The binder covered a surface of an IS200/IS605 family transposase where strands and helices meet, with hydrophobic side chains in the middle and charged ones around the rim.

Target sequence: MGSTYYSVHVHVIFTCKDRRPLITPDIQSRIHKYISGICRKRDCHLVEGGGVDNHLHLLIGLSMTNAIADLLRDIKANSSRWVHETWPKQEFGWQDGYAAFSVSASMIARTRKYIRNQEEHHKKHSLEDELDGFLKMHGMVLNEDGSVSRAPLPEPDDSAAPDGAQDDGSD

Starting minibinder sequence: DEEELERKLRRELQEFMTLIYQVAEALRNGGDKKKLRKYVKELEDLLERARSSKDDSEDQKRLIQYIEKFLAYVKRKAQ

The binder had 79 residues in three helices, with helices 1 and 3 supplying most of the interface. Every structure and outcome here was computed, and none was measured.

## Trial 1: Y21R, E25Q, R62H, Y73R

Together, Y21R, E25Q, R62H and Y73R made predicted binding far weaker. Binder Tyr21 had rested against target Phe101, Phe134, His138 and Met140, Arg62 had paired with target Glu128, and Tyr73 had covered target Gly146 to Val148. The variant could not be placed reliably, but a charge among the largely hydrophobic neighbours of position 21 was a plausible cause.

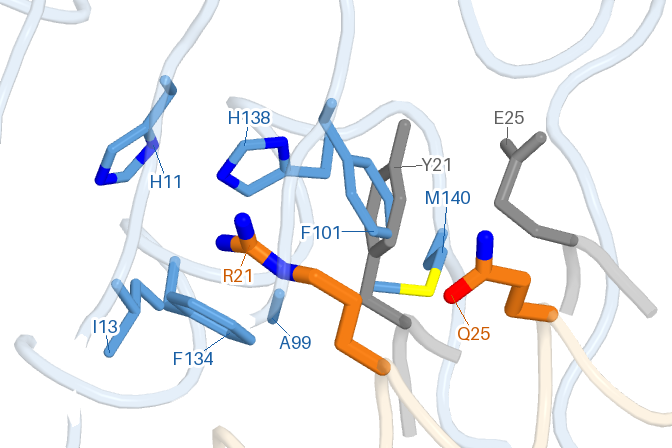
Y21R and E25Q near target Phe101, Phe134 and Met140, with old side chains gray, new ones orange and target residues blue. Throughout, dashed lines are the polar contacts of just the one model drawn; the description keeps to bonds found in a majority of the models.

## Trial 2: R10K, L13F, R28H, Y66F

The variant with R10K, L13F, R28H and Y66F underperformed in silico. Binder Phe13 added target Leu131 to leucine's contacts, but Phe66, lacking a hydroxyl, gave up a hydrogen bond to target Glu128 and also left Leu127. Those losses may have outweighed the gain.

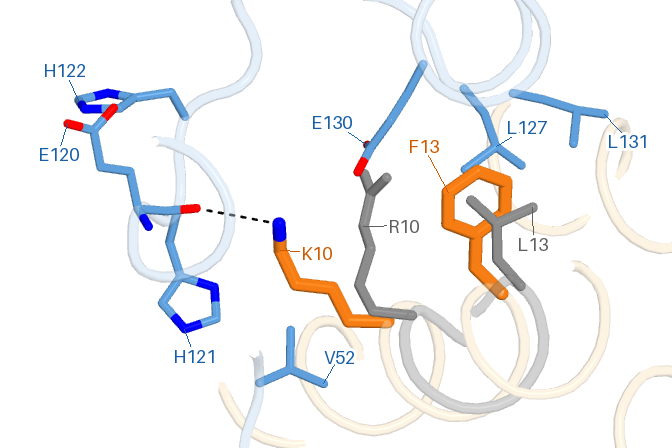
R10K and L13F near target Glu120, Leu127, Glu130 and Leu131.

## Trial 3: R10K, T18K, R28K, R62F

With R10K, T18K, R28K and R62F, the design was far less likely to bind, by the model, and no dependable complex emerged. Binder Thr18 had grazed target Ile13, Ala99, Phe101 and Phe134, probably poor company for lysine. Phe62 could not reproduce arginine's salt bridge.

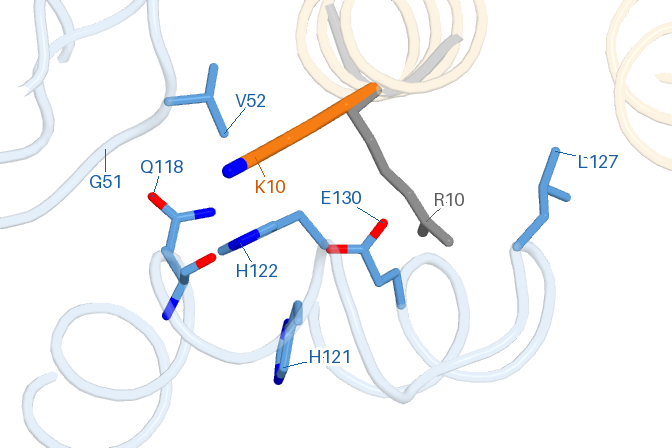
R10K, overlaid on the earlier pose, near target His121, His122 and Glu130.

## Trial 4: Q14M, E25R

Q14M and E25R left predicted binding about the same. Binder Met14 lay against target His55 and His57, perhaps an even trade for glutamine's hydrogen bond to His57, while Arg25 hardly reached the target. The starting sequence remained the best design so far.

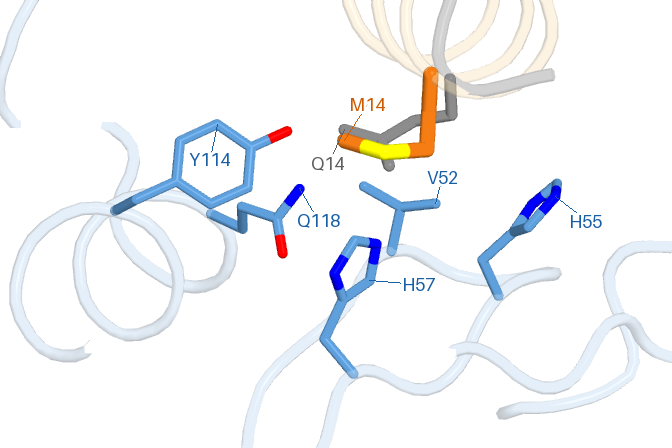
Q14M near target Val52, His55 and His57.

## Trial 5: Y21F, Y73V

After Y21F and Y73V, the modelled interaction got stronger, and both were kept. Binder Phe21 retained tyrosine's partners and added target Leu135, suggesting that this hydrophobic patch suited a ring without a hydroxyl. On helix 3, the smaller Val73 still met target Gly146 and Ser147 but no longer Val148. Either mutation could have supplied the gain.

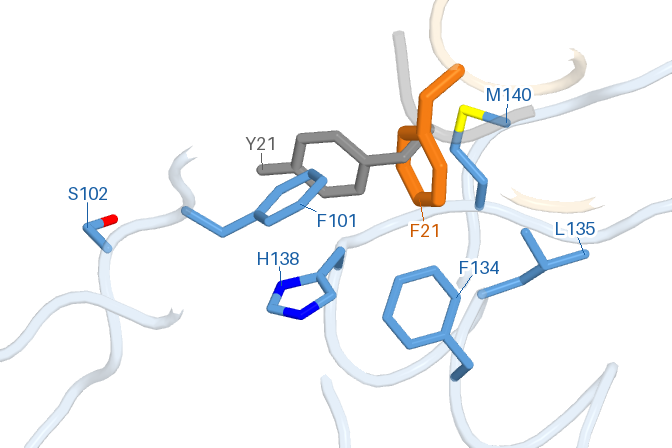
Y21F near target Phe101, Phe134, Leu135, His138 and Met140.

## Trial 6: M17A, T18I

M17A with T18I outperformed the best design so far in silico, and both were carried forward. Binder Ala17 kept methionine's contact with target Phe134 but lost Leu131. Next to it, Ile18 now reached Phe134, where threonine had contributed little. Moving hydrophobic bulk one position along helix 1 may have improved the fit.

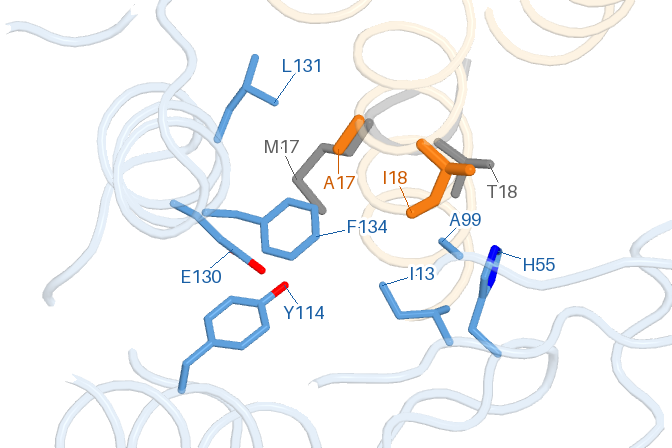
M17A and T18I near target Ala99, Leu131 and Phe134.

## Trial 7: R11N, Q14M

Predicted binding was stronger with R11N and Q14M, which were both retained. Binder Asn11 replaced a salt bridge to target Asp53 with hydrogen bonds to Asp53 and Asn54, as a short amide can on a polar loop. Met14 traded glutamine's hydrogen bonds for packing against target His57 and Phe134, and binder Ile18 gained target Ala99 and Phe101. Since Q14M had brought no gain alongside E25R, the benefit may have depended on Asn11 or the intervening mutations.

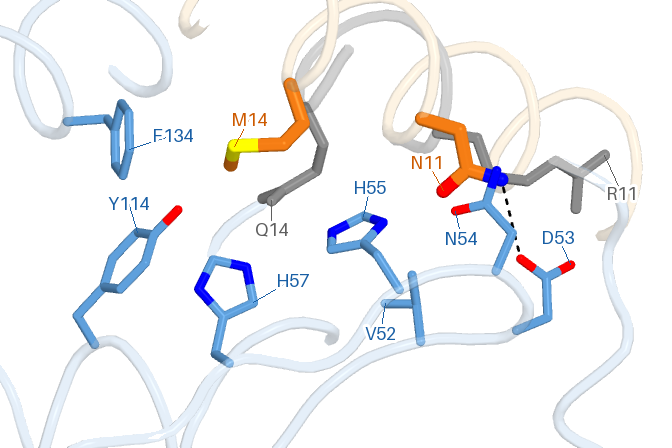
Q14M and R11N near target Asp53, Asn54, His55 and His57.

## Trial 8: N11E, A17M, V73Y, V74A

The combination of N11E, A17M, V73Y and V74A was expected to hurt. Binder Glu11 paired with target Arg19, abandoning the hydrogen bonds to Asp53 and Asn54. Met17 and Tyr73 recovered their original contacts, but binder Met14 lost target His55 and Phe134, so helix 1 may have sat less well.

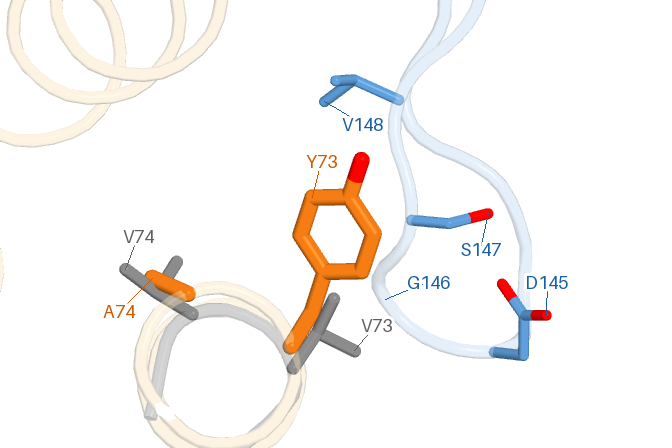
V73Y and V74A near target Gly146, Ser147 and Val148.

## Trial 9: I18E, F21Y

I18E and F21Y made the modelled interaction much weaker, leaving the binder's placement uncertain. Tyr21 had been accommodated in the starting binder, so the likelier culprit was Glu18, a carboxylate where isoleucine had met the nonpolar target residues Ala99, Phe101 and Phe134.

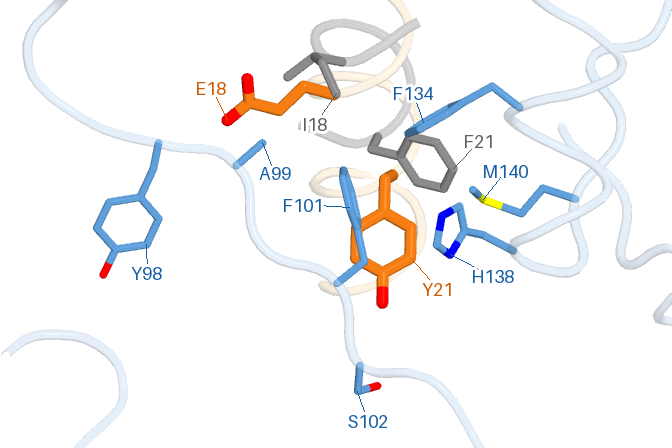
F21Y and I18E near target Ala99, Phe101 and Phe134.

## Trial 10: L13W, R62W

L13W and R62W left the design less likely to bind, by the model. Both tryptophans touched more target residues than their predecessors. However, the salt bridge to target Glu128 disappeared, and binder Asn11, Met14 and Ile18 each lost a partner. The large rings may have displaced helix 1.

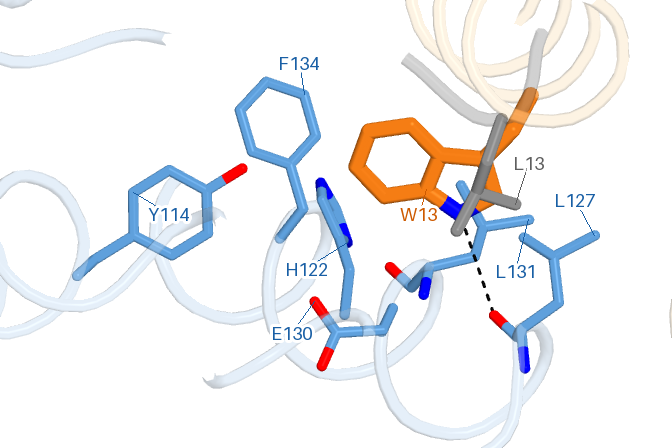
L13W near target Leu127, Glu130, Leu131 and Phe134.

## Trial 11: E6K, R7Q, L13P, L27K

Predicted binding was far weaker after E6K, R7Q, L13P and L27K. Binder Gln7 lost arginine's salt bridge to target Asp53. Pro13 kept leucine's partners, but proline lacks the backbone hydrogen-bond donor that a helix needs and may have distorted helix 1. Neither new lysine held a steady contact.

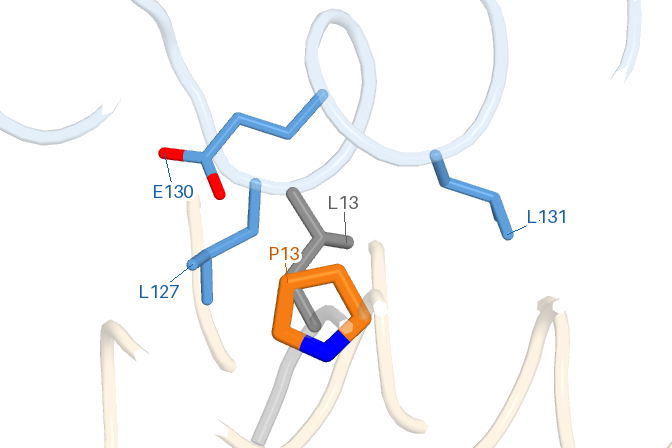
L13P near target Leu127, Glu130 and Leu131.

## Trial 12: E6D, F16E, R49Q, R62E

E6D, F16E, R49Q and R62E together were expected to hurt greatly, and they yielded no trustworthy arrangement. Binder Phe16 had lain against target Leu131 and Leu142, probably an unsuitable setting for a charge. Glu62 may also have been repelled by target Glu128, arginine's former partner.

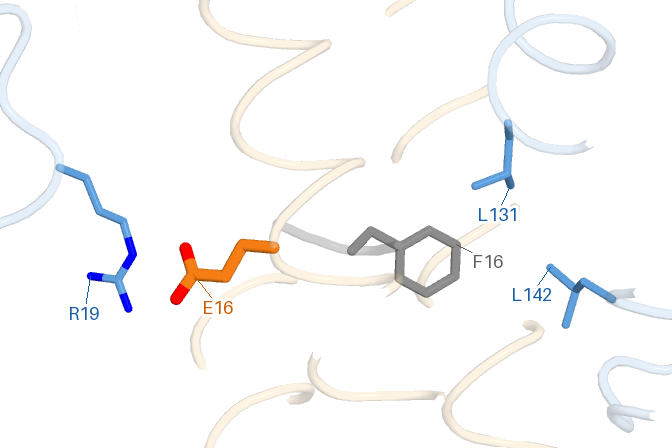
F16E, overlaid on the earlier pose, near target Arg19, Leu131 and Leu142.

## Trial 13: L13M, L27D, I64V, K69R

With L13M, L27D, I64V and K69R, the design was more likely to bind, by the model, and became the best design so far. Binder Met13 kept target Leu127, Glu130 and Leu131, while Arg69 preserved a hydrogen bond to the backbone of target Glu144 and added a salt bridge to its side chain. Binder Arg10 also gained hydrogen bonds to the backbone of target His125 and Ser126. Asp27 and Val64 made no lasting contact, so the added polar links were a plausible source of the gain, though no mutation was isolated.

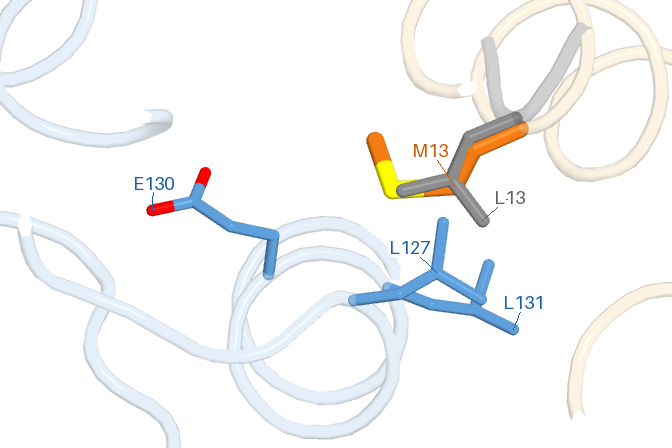
L13M near target Leu127, Glu130 and Leu131.

## Trial 14: M14F, F21I

The M14F and F21I variant underperformed badly in silico. Binder Phe14 kept only target His57, losing His55 and Phe134, and Ile21 fell short of target Leu135. A rigid ring apparently could not follow methionine's path, nor a branched chain fill phenylalanine's space.

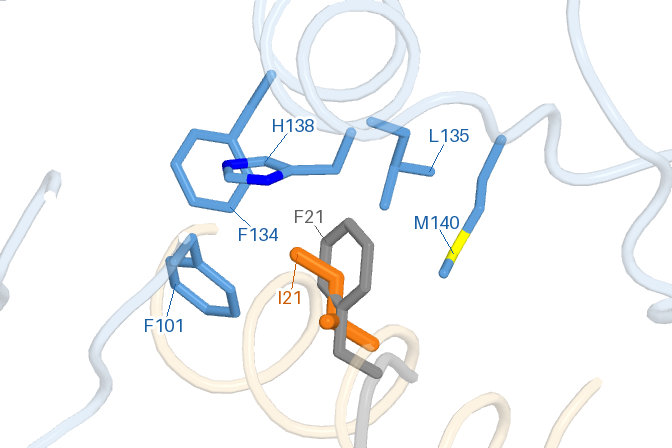
F21I near target Phe101, Phe134, Leu135 and Met140.

## Trial 15: I18Y, R69H

After I18Y and R69H, the modelled interaction got far weaker. Binder Tyr18 hydrogen-bonded to the backbone of target Tyr98 but left Phe101 and Phe134, perhaps being too large for isoleucine's place. His69 kept the backbone bond to target Glu144 without the salt bridge.

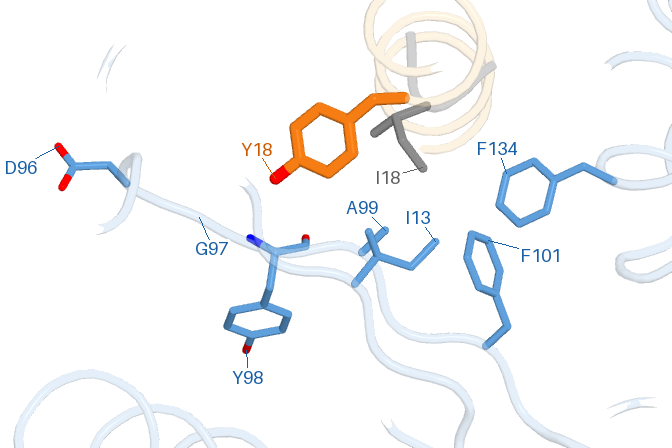
I18Y near target Tyr98, Ala99, Phe101 and Phe134.

## Trial 16: I18T, A24Y, D59S, R62L

I18T, A24Y, D59S and R62L sharply weakened predicted binding. Binder Thr18 only brushed target Ala99, and target Glu128 lost both its salt bridge to binder position 62 and its hydrogen bond to binder Tyr66. New packing of Tyr24 against target Met140 apparently could not compensate.

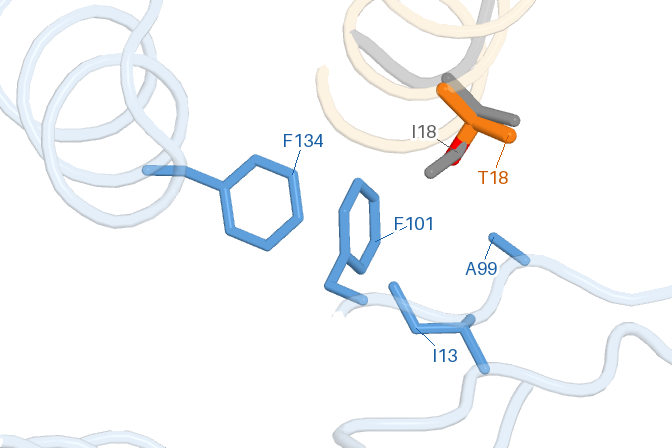
I18T near target Ile13, Ala99, Phe101 and Phe134.

## Trial 17: F21Q, F70I

F21Q and F70I made the design much less likely to bind, by the model, and no reliable binding geometry was found. Binder Phe70 had touched target Val148, while Phe21 had occupied the patch around target Phe134, where polar glutamine was probably a poor substitute.

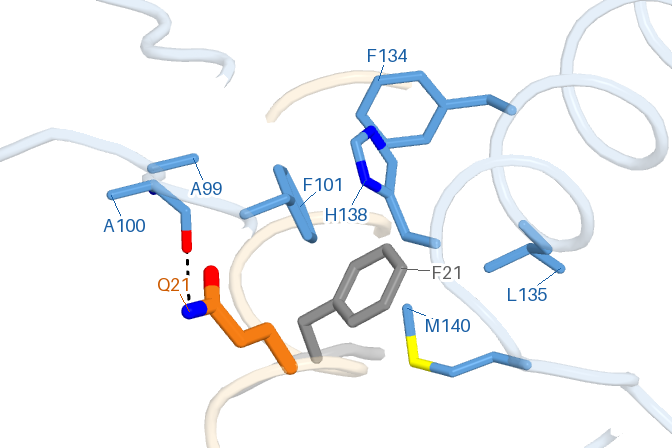
F21Q near target Phe101, Phe134, Leu135, His138 and Met140.

## What the target wants

The best design overall came from trial 13 and far outperformed the start in silico. It carried R11N, L13M, Q14M, M17A, T18I, Y21F, L27D, I64V, K69R and Y73V.

Final sequence: DEEELERKLRNEMMEFAILIFQVAEADRNGGDKKKLRKYVKELEDLLERARSSKDDSEDQKRLVQYIERFLAVVKRKAQ

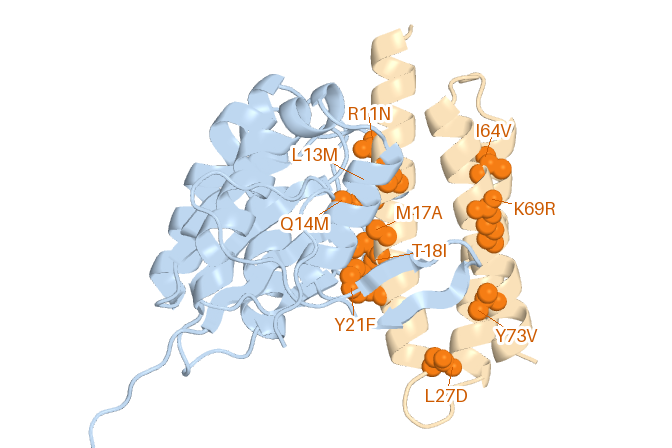
The final complex, with the target pale blue, the binder pale orange and side chains that differ from the start as orange spheres.

Because mutations always came in groups, preferences at single positions remain inferences. The predictions favored a hydrophobic face on binder helix 1, centred on target Phe134: phenylalanine at 21, isoleucine at 18, a small residue at 17 and flexible methionine at 14. Binder Met13 and Phe16 extended that face over target Leu131.

At the rim, the predictions favored matched polar partners: binder Arg7 and Asn11 for the target's Asp53 loop, Arg62 and Tyr66 for target Glu128, and Arg69 for target Glu144. They argued against charges at binder positions 16, 18 and 21, aromatic rings at 13, 14 and 18, proline within helix 1, and giving up the ring at 21 or the arginine at 62.